Designing a nanobody against a bacterial DUF2132 domain-containing protein

The target is a bacterial DUF2132 domain-containing protein.

Target sequence: MNEEQTGEEQTSEEQNNDPLHGVTLKNMVTYLVDCYGWDKLGDWTRIRCFMINPTLNSSLKFLRRTPWARAKVEDLYVVTKWNQQHKAKRGGRSRSESSS

Starting nanobody: EVQLVESGGRLVRTGGSLRLSCAASGFDSNIRLMGWFRQAPGKEREVVAAISVRNGFIWHADFVKGRFTISRDNAKNTVYLQMNSLKPEDTAVYYCAAKRTRSSNTAYEYWGQGTQVTVSS

The two are predicted to dock like this:
């Protein structure tokens, strides 16, 4: 089966090198909400489902059908993950608390 | 292969403005993000702002909100950081960096040499 045209099937080797490899959309959104809250998430992405009565479920439904919005969320996730790795080294921002 | 060269860093007074430039050569289509980072003496390197090559999405750190603006000139493959209302706390070496879409999980594949910004009282 040759599906070169649509790219529906991605090679597993390329996925292994992707910083999003093994990360579900649910995990991305959950992580971003933990980091920023719905308000900042809406402000930075300008995605209305984050700004108007946001829930995890409503957000996932929208993102799954809306490629431009998903792309914004993916890019924000990559930037945020990088920033958290550096804060974990020094920044010492574990105020949320004691057990962190 | 991608090469990044920063310029524009210098000594400025508190409240002043400065624009950093990052000229990219050898740019390839697999670059996902470009960004500005800084490292102050005795501190870890931190991201200041980032811009998505594919869709123009902009992110910036809370500590620079409203003062710094990242932008990109696609015709010249140049990324800028406009810095306004500078404070002594902004003193650092500023680095331009680029991240590929499908490389290793390391955060940085391409870096410039850095440009020193010093903000005096």

All structures and binding outcomes here are computed predictions, not measurements.

1. The first candidate is L33D+F57G+R102S, numbered sequentially along the nanobody. L33 lies against target D75, V78 and V79, F57 against target W44, T45 and L76, and R102 against target E14. A far weaker binder is expected, so the start remains the running best. No reliable binding pose emerges, plausibly because two hydrophobic contact residues are gone.

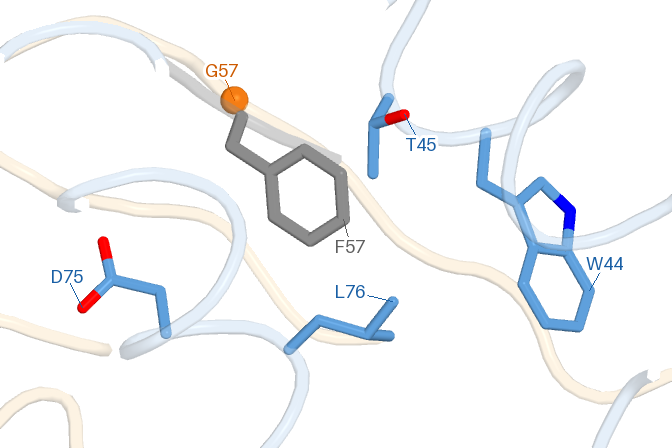
F57G overlaid on the earlier pose near target W44, T45 and L76, with the old side chain gray, the new orange and target residues blue. These views use one predicted model apiece and draw its polar contacts as dashes; the text goes by what most predictions agree on, which may be fewer bonds.

2. T101V changes a CDR3 residue that grazes target D18 and P19. This candidate is expected to be a stronger binder and becomes the running best. Valine still only grazes that pair, but the nanobody shifts, bringing L33 onto target W82 and F37 onto target H86. The benefit may come from this repositioning.

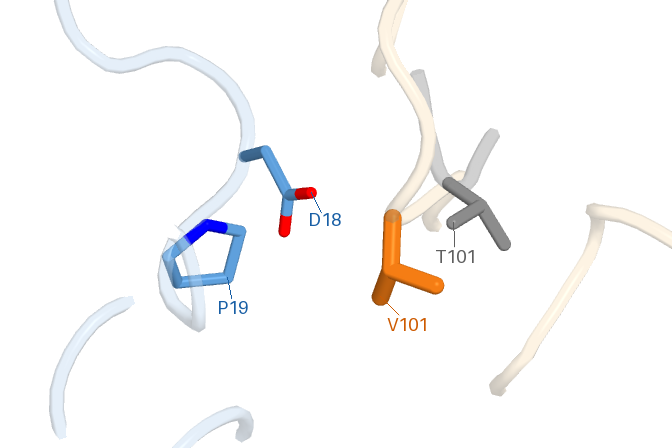
T101V beside target D18 and P19.

3. In L33R+F57Y+W59Q, the original L33 touches target D75, V78, V79 and W82, F57 target K72 and D75, and W59 target W44, L76 and V79. The prediction is a much weaker binder. It cannot be placed confidently, perhaps because arginine and glutamine suit these largely nonpolar surfaces poorly.

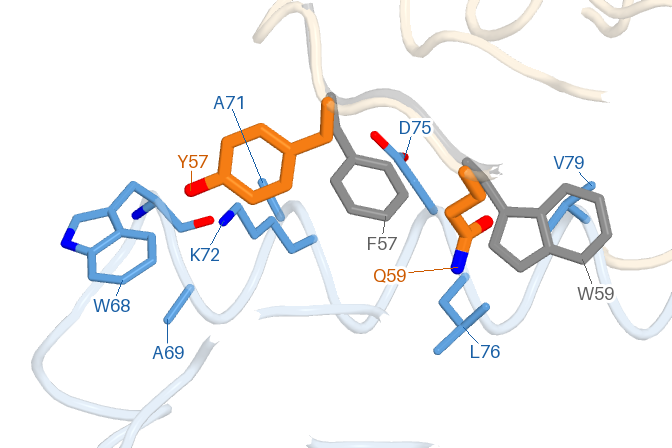
F57Y+W59Q overlaid on the earlier pose near target K72, D75, L76 and V79.

4. N55D+F57R+R100E alters N55, which hydrogen-bonds to target D75, F57, which rests on target K72 and D75, and R100, which brushes target N17. This is expected to be a far weaker binder. No dependable pose is found, though repulsion between R57 and target K72 could contribute.

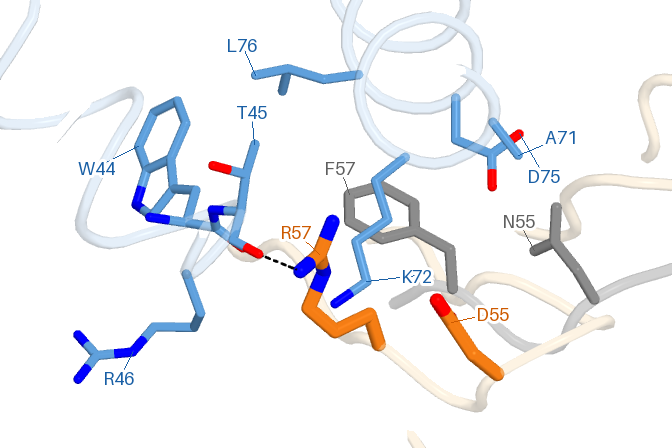
N55D+F57R near target W44, K72 and D75.

5. A98I+K99V+E109I changes three CDR3 residues around target W82. A98 only skims it, K99 also contacts target P19, and E109 also hydrogen-bonds to target H86. A weaker binder is expected. V99 and I109 still meet the tryptophan, but the P19 contact and H86 bond disappear in a shifted pose, which may explain the decline.

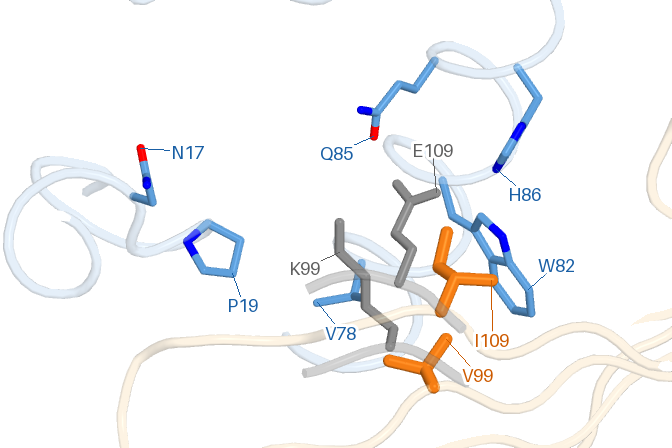
K99V+E109I near target P19, W82 and H86.

6. Next is I58M+W59I+N105G. Of the original residues, only W59 has steady partners, target W44, L76 and V79. Expected to be a stronger binder, this becomes the running best. I59 retains target L76 and V79, and the pose moves to bring binder A50 against V79 too. A smaller hydrophobe may fit better, but the three mutations share the credit.

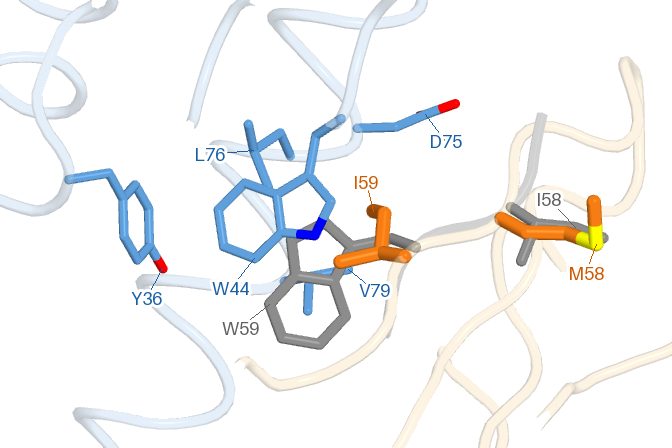
I58M+W59I near target W44, L76 and V79.

7. K99R replaces a lysine lying against target V78 and W82. Predicted binding is about the same, and the mutation is not kept. Arginine makes the same contacts, suggesting that either long, positive side chain serves.

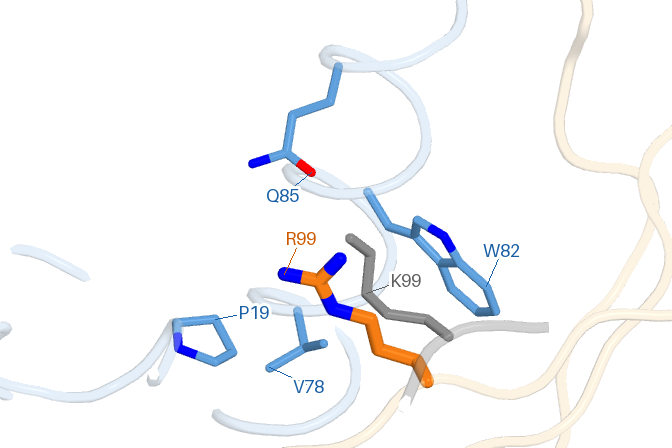
K99R beside target V78 and W82.

8. Before I59W+K99R+V101I, I59 contacts target L76 and V79, K99 target V78 and W82, and V101 target P19. The candidate is expected to be a much weaker binder. W59 hydrogen-bonds to target Y36, but the pose shifts, I101 disengages, and binder V47 loses its backbone hydrogen bond to target N83. Since K99R alone is neutral, added bulk at 59 or 101 is the likelier cause.

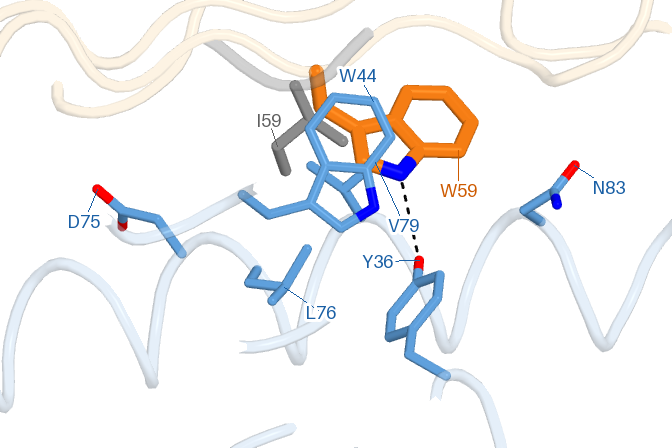
I59W among target Y36, W44, V79 and N83.

9. N55D+A98Y+Y108F changes N55, which grazes target A71 and D75, A98, which grazes target W82, and Y108, which has no stable partner. A stronger binder is expected, and this becomes the running best. In a shifted pose, F108 settles on target V78 and W82, and framework R45 and V47 also reach that tryptophan. D55 only brushes target K72, and Y98 makes no lasting contact. Better burial of target W82 is a plausible reason, though no mutation is isolated.

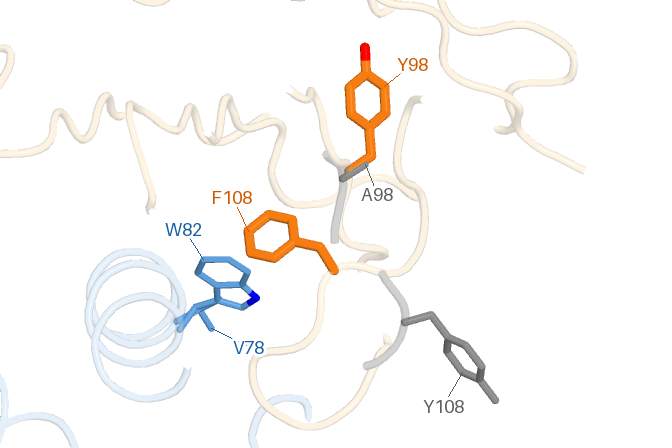
A98Y+Y108F near target V78 and W82, with the old binder overlaid on the new pose.

10. D55Q+M58V+F108V replaces D55, at the edge of target K72, M58, which has a backbone hydrogen bond with target W44, and F108, on target V78 and W82. The expectation is a far weaker binder. Q55 reaches target A71, but neither valine holds a contact. V108 is probably too short to cover the phenylalanine's patch.

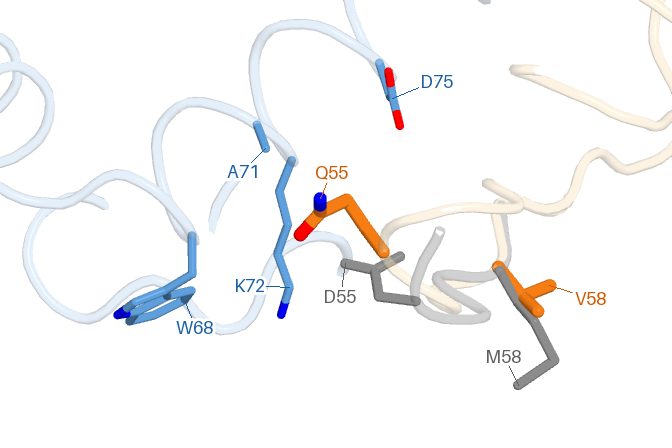
D55Q+M58V near target A71, K72 and D75, with the old binder overlaid on the new pose.

11. In R32H+A50V+R54P, the original R32 forms salt bridges with target E74 and D75, A50 skims target V79, and R54 leans on target W68. This is expected to be a much weaker binder. H32 and V50 lack steady partners, while P54 meets target W44 in an altered pose. Losing the salt bridges probably contributes.

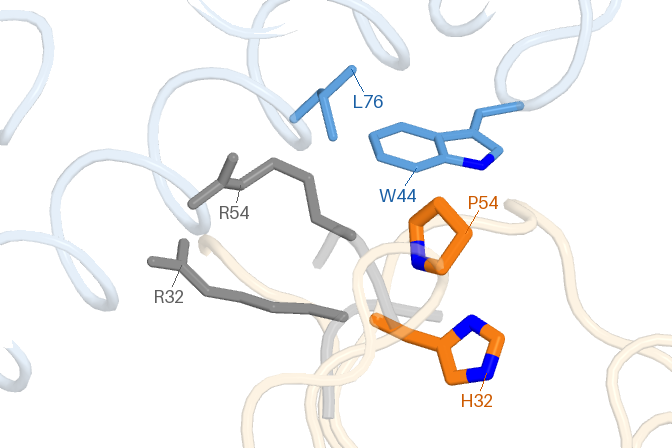
R32H+R54P with target W44 and L76, the old binder overlaid on the new pose.

12. F57N+K99W+A107G changes F57, now against target W44, T45 and K72, K99, against target V78, and A107, which has no regular contact. A far weaker binder is predicted. With no trustworthy pose, loss of the ring at 57 and crowding at 99 remain only possible causes.

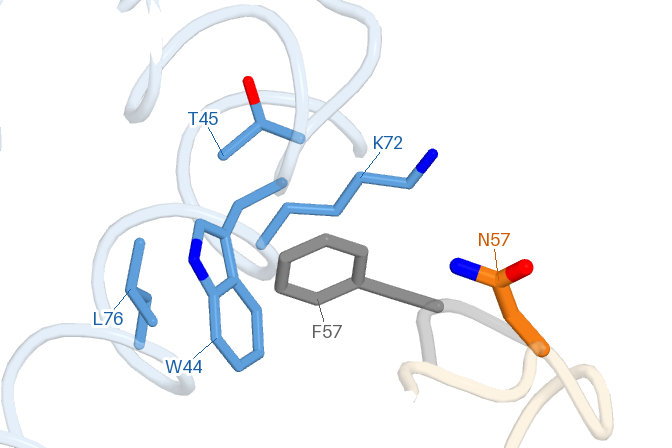
F57N near target W44, T45 and K72.

13. R32T+F57E+M58Y alters R32, paired with target E74 and D75, along with F57 and M58, which both engage target W44. The candidate is expected to be a much weaker binder. T32 and Y58 make only glancing contacts, and E57 no steady ones. The design likely suffers from losing charge pairing and aromatic packing together.

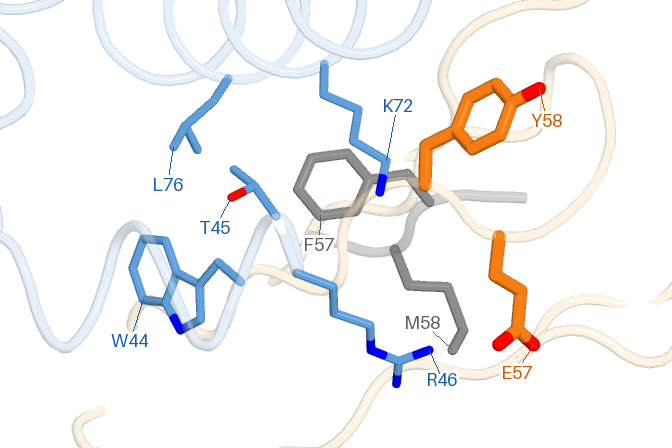
F57E+M58Y near target W44, T45 and K72.

14. G105A adds a methyl group to a residue whose backbone hydrogen-bonds to that of target P19. An equally strong binder, roughly, is expected, so glycine stays. Alanine loses the bond and lightly touches target L20, H21, V23 and V78, suggesting that the bond is dispensable.

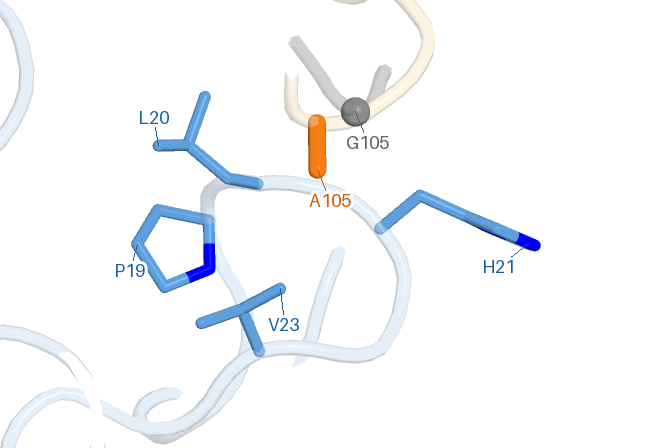
G105A beside target P19, L20, H21 and V23.

15. L33M replaces a CDR1 leucine resting on target D75 and V78. Expected binding hardly changes, and leucine is retained. Methionine contacts target D75 and V79, apparently trading one nonpolar contact for a comparable one.

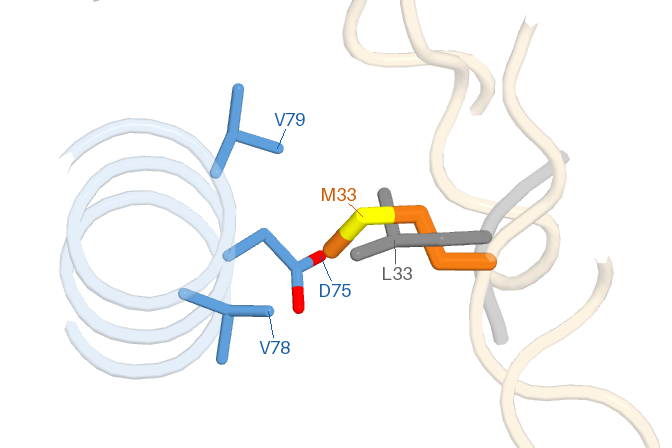
L33M beside target D75, V78 and V79.

16. D55N+I59W+G105N restores three starting residues. D55 grazes target K72, I59 sits among target W44, D75, L76 and V79, and G105 bonds to target P19. A far weaker binder is expected. W59 keeps most of those contacts, but the P19 bond goes, binder M58 loses its bond to target W44, and binder R45 leaves target W82. Since G105A sheds the P19 bond harmlessly, bulk at 59 is again a suspect.

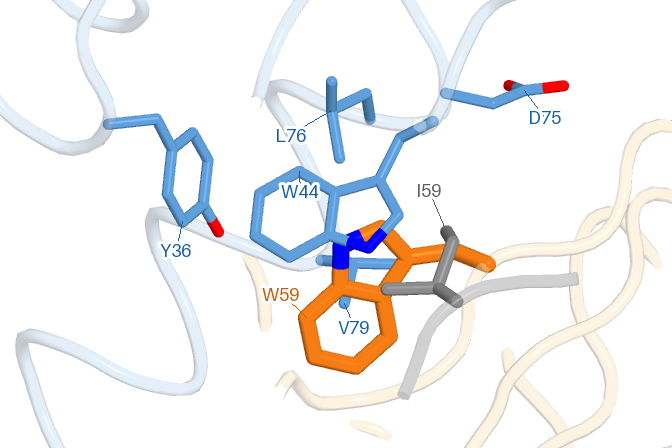
I59W among target Y36, W44, L76 and V79.

17. R54K+S104G+G105A changes R54, on target W68, S104, skimming target D18, P19 and H21, and G105, bonded to target P19. It is expected to bind about as well as the running best, which stands. K54 and G104 have no steady partners, while A105 rests on target L20. The lost contacts seem minor or are offset.

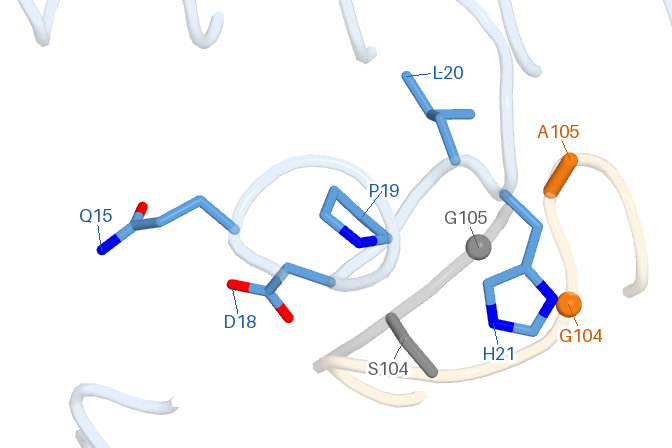
S104G+G105A near target D18, P19, L20 and H21.

18. F57T replaces the CDR2 ring lying against target W44, T45 and K72. This is expected to be a much weaker binder. Threonine reaches only K72, and binder M58 loses its backbone hydrogen bond with target W44. This single mutation suggests that the ring both covers target surface and positions its neighbour.

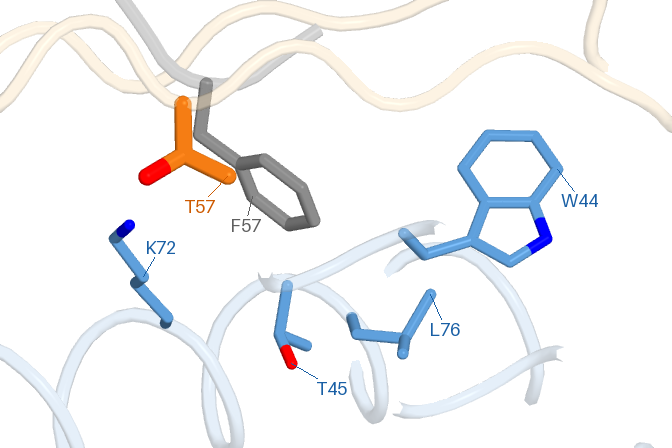
F57T near target W44, T45, K72 and L76.

The overall best is candidate 9, carrying N55D+I58M+W59I+A98Y+T101V+N105G+Y108F. It is expected to be a far stronger binder than the start, and its interface is confidently modelled.

Final nanobody: EVQLVESGGRLVRTGGSLRLSCAASGFDSNIRLMGWFRQAPGKEREVVAAISVRDGFMIHADFVKGRFTISRDNAKNTVYLQMNSLKPEDTAVYYCAYKRVRSSGTAFEYWGQGTQVTVSS

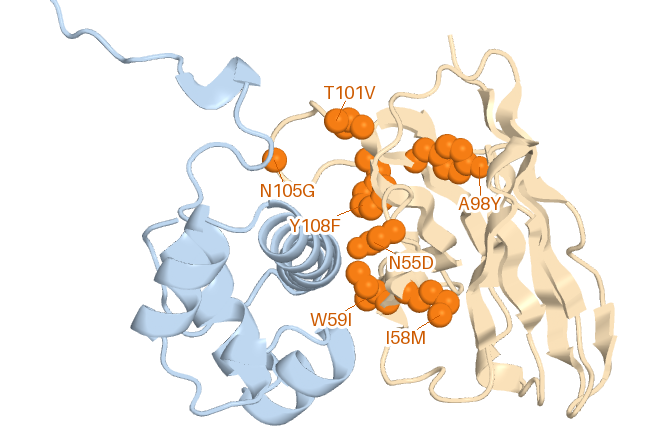
The final complex, with the target pale blue, the binder pale orange and side chains that differ from the start as orange spheres.

The predictions favor a binder that covers two nonpolar patches on the target's helices. Around target W44, L76 and V79, they prefer phenylalanine at binder position 57 and probably a compact hydrophobe such as isoleucine at 59. Around target V78 and W82, they favor binder F108, supported by framework F37, R45, V47 and W111. Leucine or methionine serves at 33, and lysine or arginine at 99.

The favored design also matches charges, pairing binder R32 with target E74 and D75, binder E46 with target K87, and binder D62 with target K40. Binder positions 54, 104 and 105 tolerate conservative changes. The clearest thing to avoid is a small or polar residue at 57. On evidence from combined mutations only, the predictions also disfavor a charge at 33, tryptophan at 59, a short side chain at 108 and the loss of arginine at 32.